# Editing a minibinder against PqiC

The target is PqiC, a membrane integrity-associated transporter subunit from Lichenicola. Its binding site combines an arginine-rich β-strand with a neighboring, partly nonpolar helical surface. All structures and effects described here are computed rather than measured.

Target sequence: MKPTVSLLLASLALAGCAAPGLRTYVLTGPEFATARPAVEALSTTIIEVRPVLLPDHLDSRDILRRVGANELVASHNGRWGDRLSVGIRLAIAADLQARLPQDSIVTTSPIQPDFRRLNLTITSFELDQAGTLAVDASWSIETTRPPAILARRRARIVVTGVAMDDRAQVAAMSGLLDRLASVITPGL

Starting 63-residue binder: GEEPKITIYIEVEKFIKDKNGKEKEIFRVEAWNSVSASDDEAFEEAVEEALEKIEKLVKEVLQ

Structure prediction before any mutation:
């Protein structure tokens, strides 16, 4: 009997069992180049983006999709680089900074006594089997001098036609956060 | 097939605090708009239009 044939079949079987590599995804800010007007620094505003509040079931490294009323499934091929709440916070800060080039958008506590805080809660941020991706968000802007809440707002933004793959989902989620930033910007 | 769309829904709530520190909602106004998902400029315009509708509604409520 020839063990050589068995070794070749085992090698082919091992090659056939190789899984695709696990990819790491990050949410990104806007990718555009625009001419910026000259900024007068007379009233530069410092805006702290506080840690983003997210339901515990979403706040992981899993890229989740809704497959039923009570069922979410994780991608087998990709993960977030950080917990989703951290990724959202950084993406929103970048998106706001791009939209407010004359202001300072920070994610650490300012040392200056006069600044504003963005308190952002995401109550839903999911892609379903119909290709519908939605973000439900509520936020408030808090001043420090005097201490006050300027406004409380909420928005739901819905995108349809999102493909059921990691790259399409991540790109759509990044774009949806940029769109959310455009809704937040006028109240800052 | 159906063209991909973005629908936005924006709600603004205004609150006051009573003498016990409890928040009471004064008003809630909302607007929405829908545009092609492939046109970022159209989305920006749709947001501006929705916010203008909200501002108009707020003025009408406060009058």
């Amino acid at each position: 009997m020839k063990p050589t044939v068995s070794l070749l079949l085992a090698s082919l079987a091992l090659a056939g069992c190789a899984a695709p590599g696990l990819r790491t995804y990050v949410l990104t800010g806007p990718e555009f180049a625009t001419a910026r007007p000259a900024v007068e620094a007379l009233s530069t505003t410092i805006i702290e983006v506080r840690p983003v509040l997210l339901p515990d079931h979403l706040d992981s490294r899993d890229i989740l999709r809704r497959v039923g009323a009570n069922e979410l499934v994780a991608s087998h091929n990709g993960r977030w680089g950080d917990r989703l709440s951290v990724g959202i916070r950084l993406a929103i800060a970048a998106d706001l900074q791009a939209r407010l080039p004359q202001d300072s958008i920070v994610t650490t506590s300012p040392i200056q006594p006069d600044f504003r805080r963005l308190n952002l809660t995401i109550t839903s941020f999911e892609l379903d089997q119909a290709g519908t991706l939605a973000v439900d968000a509520s936020w408030s802007i808090e001043t420090t001098r005097p201490p006050a809440i300027l406004a409380r707002r909420r928005a739901r933004i819905v995108v349809t036609g999102v493909a059921m793959d990691d790259r399409a989902q991540v790109a759509a989620m990044s774009g949806l956060l940029d769109r959310l930033a455009s809704v937040i910007t006028p109240g800052l | 097939g159906e063209e991909p769309k973005i629908t936005i829904y924006i709600e603004v709530e205004k609150f006051i605090k009573d003498k016990n520190g409890k928040e009471k909602e004064i008003f809630r106004v909302e607007a929405w708009n829908s545009v092609s998902a492939s046109d970022d400029e159209a989305f920006e315009e749709a947001v501006e239009e929705a916010l203008e509708k909200i501002e108009k509604l707020v003025k009408e409520v406060l009058q």

The binder's first strand pairs with target Arg152 to Thr160, while its helix meets target Arg99, Arg179, Val183 and Pro186. Each candidate edits the best binder so far, the incumbent, and is compared with it.

## K5L+I6L+L51Y

This candidate is expected to bind more strongly than the starting design. In the binder's helix, Leu51 meets only target Pro186. Tyr51 also reaches target Arg153 and Val183, hydrogen bonding to the arginine and the valine backbone. Strand positions 5 and 6 keep their contacts, so the tyrosine is a plausible contributor, though it is not tested alone. All three edits carry forward.

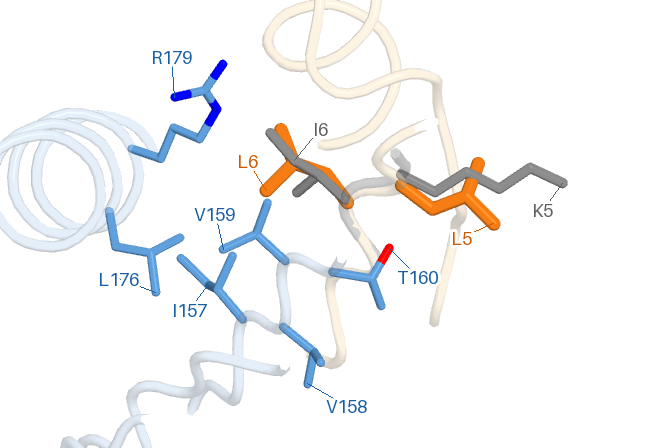
I6L and K5L near target Val159, Thr160 and Arg179, with old side chains gray, new ones orange and target residues blue. Dashes in these pictures mark polar contacts in a single prediction; the description keeps to bonds found in a majority of the models.

## I8V+S34T

I8V+S34T is predicted to be highly favorable for binding. In the first strand, the smaller Val8 retains contact with target Ile157, while second-strand position 34 has no steady partner before or after. Binder Glu13 gains contact with target Arg152, but this hardly explains so large a gain. Both edits are kept.

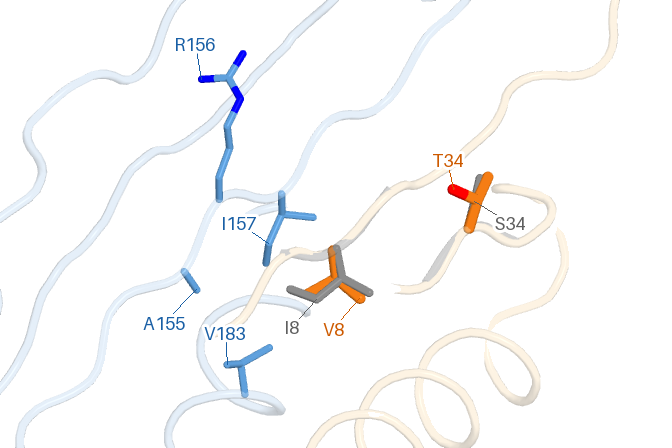
I8V and S34T, shown with target Ala155, Arg156, Ile157 and Val183.

## Y9I+F43L

Set against the incumbent, this candidate has far inferior predicted binding. Binder Tyr9 lies against target Arg156, and helix residue Phe43 against target Ile157, Arg179 and Val183. Smaller aliphatic side chains may cover these surfaces poorly, but the variant cannot be placed reliably enough to tell. The incumbent stays.

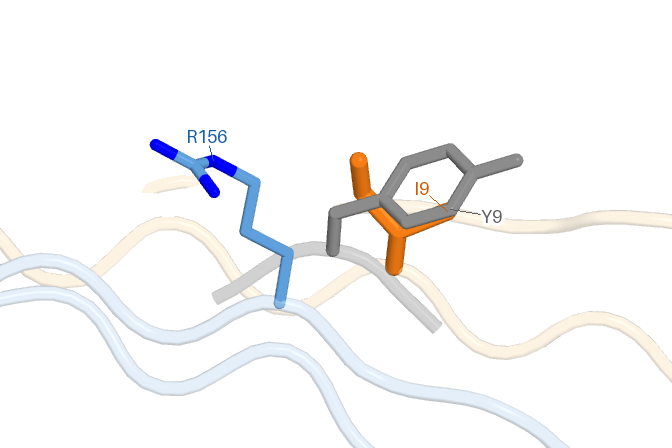
Y9I beside target Arg156.

## P4S+E44Q

With P4S+E44Q, predicted binding goes down. In the binder's opening loop, Ser4 hydrogen bonds to the backbone of target Thr160, a residue that proline only grazes. However, neutral Gln44 in the helix loses the salt bridge to target Arg99, which may outweigh the new bond. Neither edit is kept.

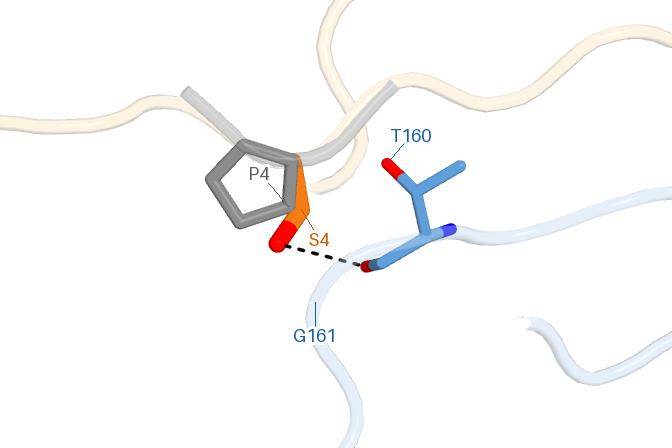
P4S near target Thr160 and Gly161.

## P4S+Y9M

This variant is expected to bind more weakly than the incumbent. Ser4 again bonds to target Thr160. Met9 preserves backbone pairing with target Arg156 but lacks tyrosine's side-chain contact. As in the previous candidate, binder Glu13 stops resting against target Arg152, so the cause is ambiguous. The pair is dropped.

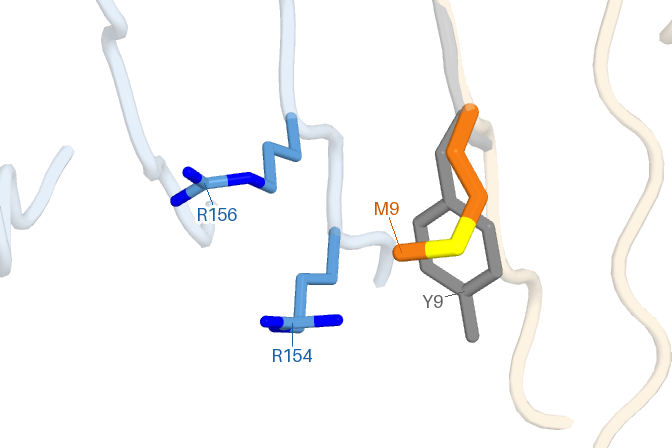
Y9M near target Arg154 and Arg156.

## L6H+Y9H+E13D+F15A

Together, these first-strand edits are neutral for predicted binding. His6 hydrogen bonds to target Arg179, and Asp13 forms a salt bridge with target Arg154. Meanwhile, positions 9 and 15 lose side-chain contact with target Arg156 and Arg152, and binder Leu5 loses its bonds to Thr160. Gains and losses may cancel, and the incumbent stays.

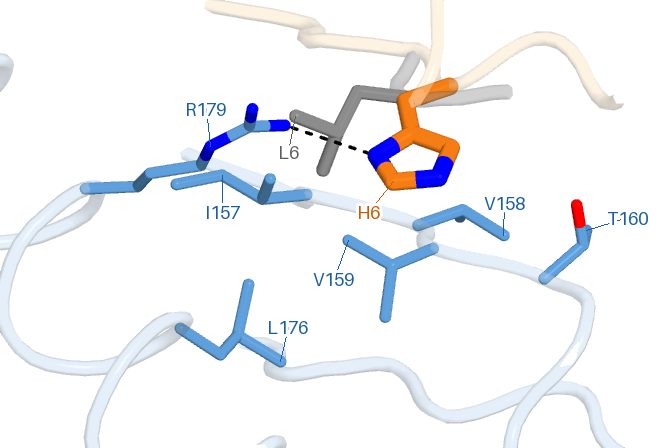
L6H near target Val159, Leu176 and Arg179.

## P4S+S38V+I54A

Compared with the incumbent, modelled binding is far inferior. Ser4 now bonds to target Arg179, which loop residue Val38 also brushes, while helix position 54 has no steady target contact. Binder Leu5 and Val12 lose their contacts with target Thr160 and Arg153, suggesting a disturbed strand pairing. The edits are discarded.

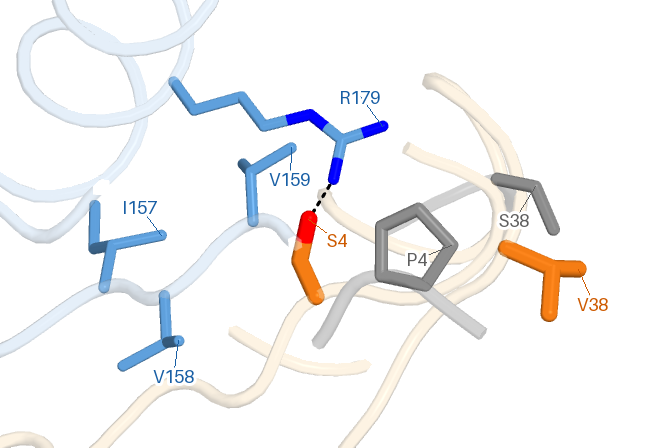
P4S and S38V near target Val159 and Arg179, with the old binder laid onto the new pose.

## L5I+Y9I

The L5I+Y9I variant is expected to show weaker binding. Both isoleucines preserve backbone pairing, Ile9 still lies against target Arg156, and Ile5 adds contact with target Thr160. Although β-branched residues generally suit strands, the pair is dropped; the contacts do not explain the decline.

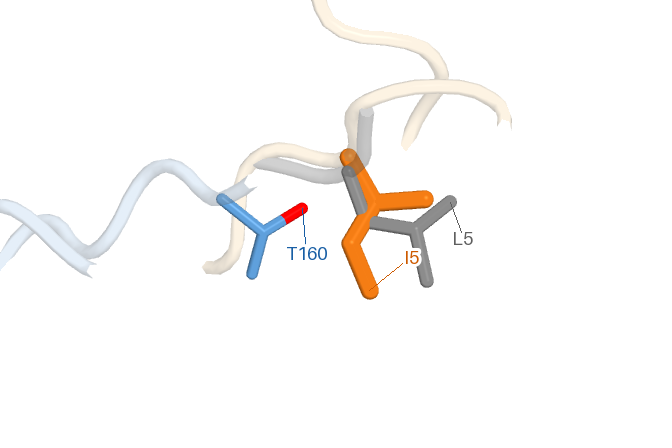
L5I beside target Thr160.

## P4G+L5K+V12I+E25P

This combination is computed to be highly unfavorable. Contacts at the edited positions change little, but binder Glu11 and Glu13 no longer rest against target Arg154 and Arg152. Proline lacks an amide hydrogen and may disrupt the binder's second strand, while glycine may loosen the opening loop. The incumbent stays.

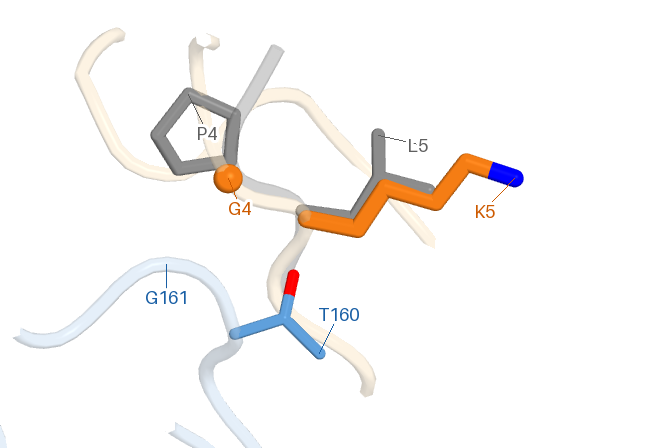
L5K and P4G near target Thr160 and Gly161.

## E23D+A37S

Against the incumbent, this pair of loop edits gives far inferior predicted binding. Asp23 makes a salt bridge to target Arg152 that the incumbent's Glu23 lacks, and Ser37 keeps the backbone bond to target Arg179. Binder Glu13 loses side-chain contact with Arg152, but the size of the decline is unexplained. Neither edit is kept.

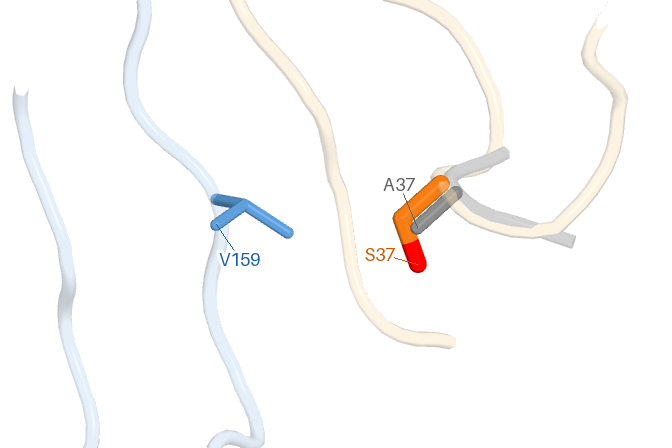
A37S shown with target Val159.

## V12M+E13Y+E44V+V47D

With these edits, predicted binding falls sharply, and no reliable complex emerges. In the incumbent, strand residues Val12 and Glu13 meet target Arg153 and Arg152. In the helix, Val44 cannot replace the salt bridge to target Arg99, and Asp47 would put a charge against nonpolar target Val183. Any of these changes could contribute, and all are discarded.

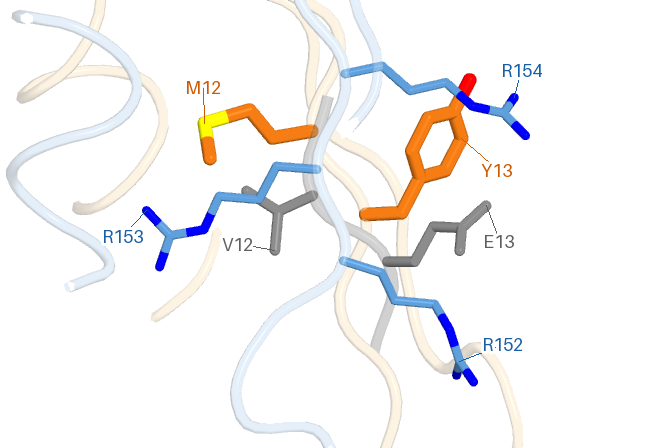
E13Y and V12M near target Arg152, Arg153 and Arg154, with the variant laid onto the earlier design's pose.

## E11R+F15L

This candidate is expected to bind less strongly than the incumbent. Arg11 keeps its backbone pairing with target Arg154 but replaces a salt bridge with neighboring positive charges, which probably repel. Leu15 only skims target Arg152, where phenylalanine makes fuller contact. The pair is dropped.

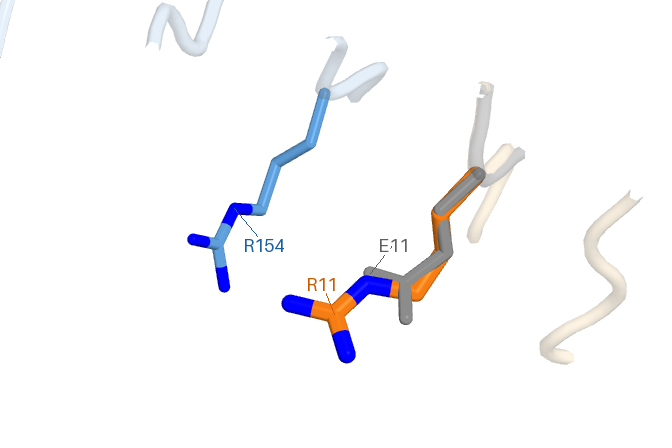
E11R beside target Arg154.

## G1N+Y9M+V12I

G1N+Y9M+V12I is unfavorable for predicted binding. The binder's first residue has no steady partner either way, while Met9 and Ile12 retain contact with target Arg156 and Arg153. The contacts offer no clear cause, and the incumbent stays.

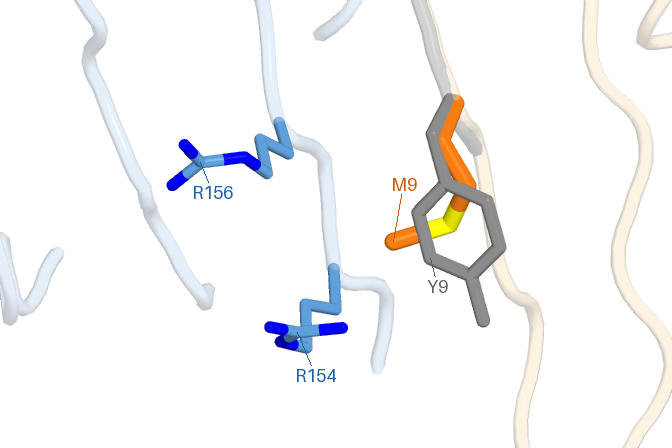
Y9M shown with target Arg154 and Arg156.

## P4K+R28K

Set against the incumbent, modelled binding is inferior. The long Lys4 reaches target Val159, Thr160 and Gly161, and binder Lys14 gains contact with target Ala151. Second-strand position 28 stays unengaged. Binder Leu5 loses a hydrogen bond to Thr160 and Glu13 loses side-chain contact with Arg152, possibly offsetting the additions. Neither edit is kept.

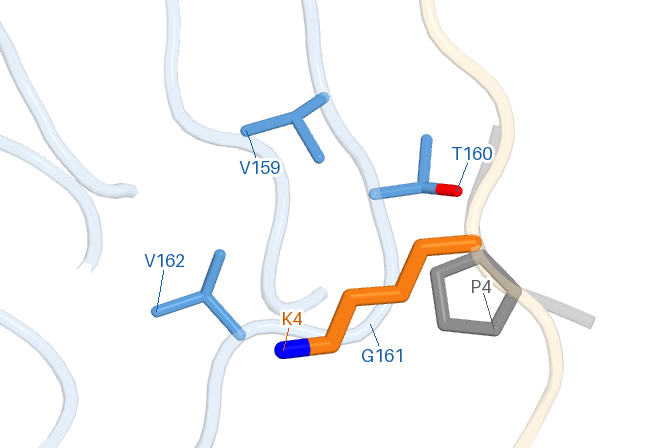
P4K near target Val159, Thr160, Gly161 and Val162.

## Y9M+E25G

With Y9M+E25G, predicted binding goes up. Met9 keeps only the backbone pairing with target Arg156, and second-strand position 25 has no steady target contact. Because Y9M also appears in two weaker candidates, the gain may depend on Gly25 or on the combination; the contacts do not explain it. Both edits carry forward.

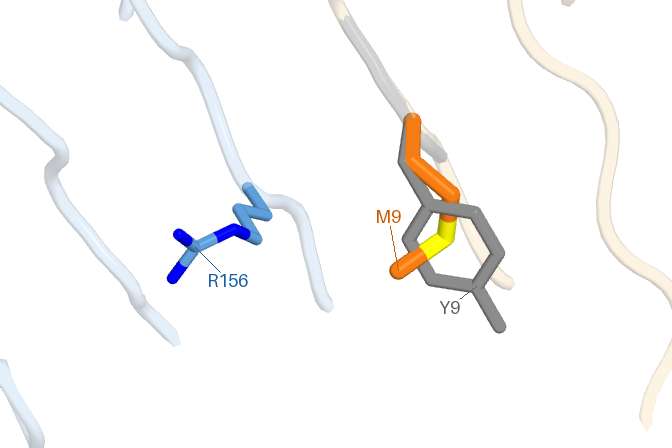
Y9M beside target Arg156.

## F15K+F27M+W32T+K56R

This variant is expected to bind more strongly than the incumbent. Lys15 gives up a marginal contact with target Arg152. Positions 27 and 32 in the second strand and 56 in the helix have no lasting target contact before or after. The benefit may be indirect, through the binder's own fold. All four edits are kept.

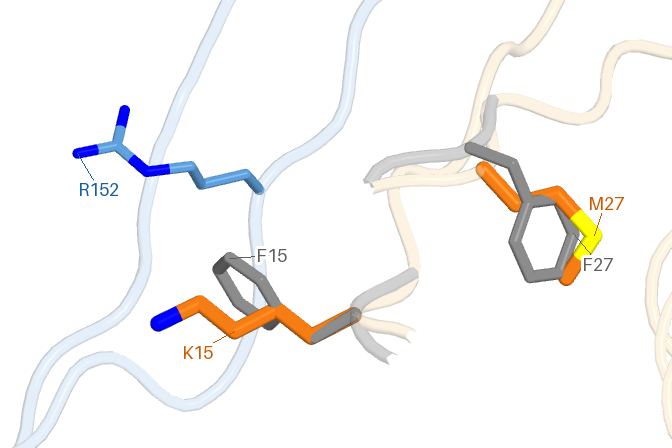
F15K and F27M, shown with target Arg152.

## E3G+V8N+M9I

E3G+V8N+M9I is predicted to be highly unfavorable. Loop residue Gly3 loses a glancing contact with target Thr160. Asn8 places a polar amide near target Ile157 and no longer reaches Val183, probably a poor match for this nonpolar patch. Ile9 lacks the side-chain contact with target Arg156 that Met9 makes in the current incumbent. The edits are discarded.

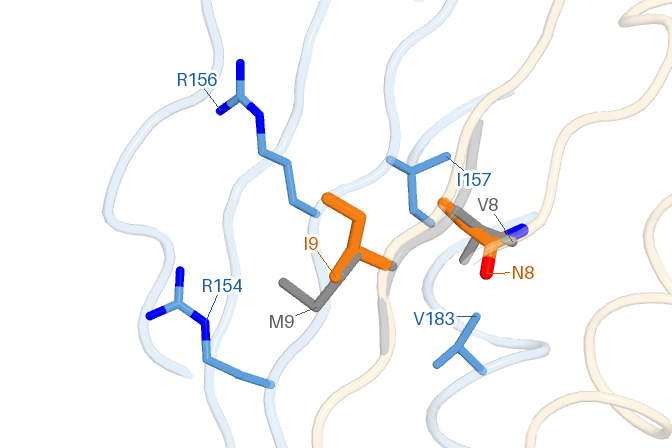
M9I and V8N near target Arg156, Ile157 and Val183.

## The resulting design and what the target favors

The best design carries K5L+I6L+L51Y, I8V+S34T, Y9M+E25G and F15K+F27M+W32T+K56R. Its predicted binding is far better than that of the starting design, and its interface is modelled with confidence.

Final sequence: GEEPLLTVMIEVEKKIKDKNGKEKGIMRVEATNTVSASDDEAFEEAVEEAYEKIERLVKEVLQ

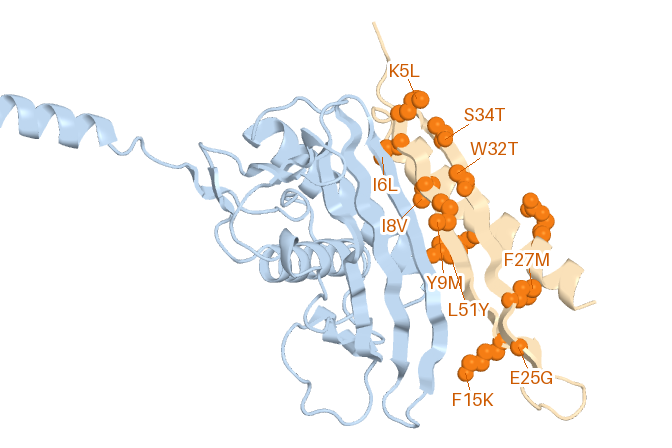
The final complex, with the target pale blue, the binder pale orange and side chains that differ from the start as orange spheres.

The predictions favor a binder strand whose positions 5, 7, 9, 11 and 13 pair through the backbone with target Thr160, Val158, Arg156, Arg154 and Arg152. Nonpolar binder residues Leu6, Ile10, Phe43 and Val47 cover the patch around target Ile157, Val159 and Val183, with a small Val8 alongside. Binder Met9 and Val12 lie against target arginines, and Tyr51 offers both a ring and hydrogen bonding near target Arg153 and Pro186. Acidic Asp40 and Glu44 on the binder's helix complement target Arg179 and Arg99.

Since every candidate combines edits, preferences at single positions remain inferences. The predictions disfavor combinations that put polar residues at binder positions 8 or 47, shrink Phe43, remove the charge at 44, place arginine at 11 or introduce proline into the second strand. Every candidate that replaces Pro4 or carries Ile9 also fares worse. An added hydrogen bond or salt bridge at the periphery does not reliably improve predicted binding, so the paired strand and its nonpolar neighbors are the features to preserve first.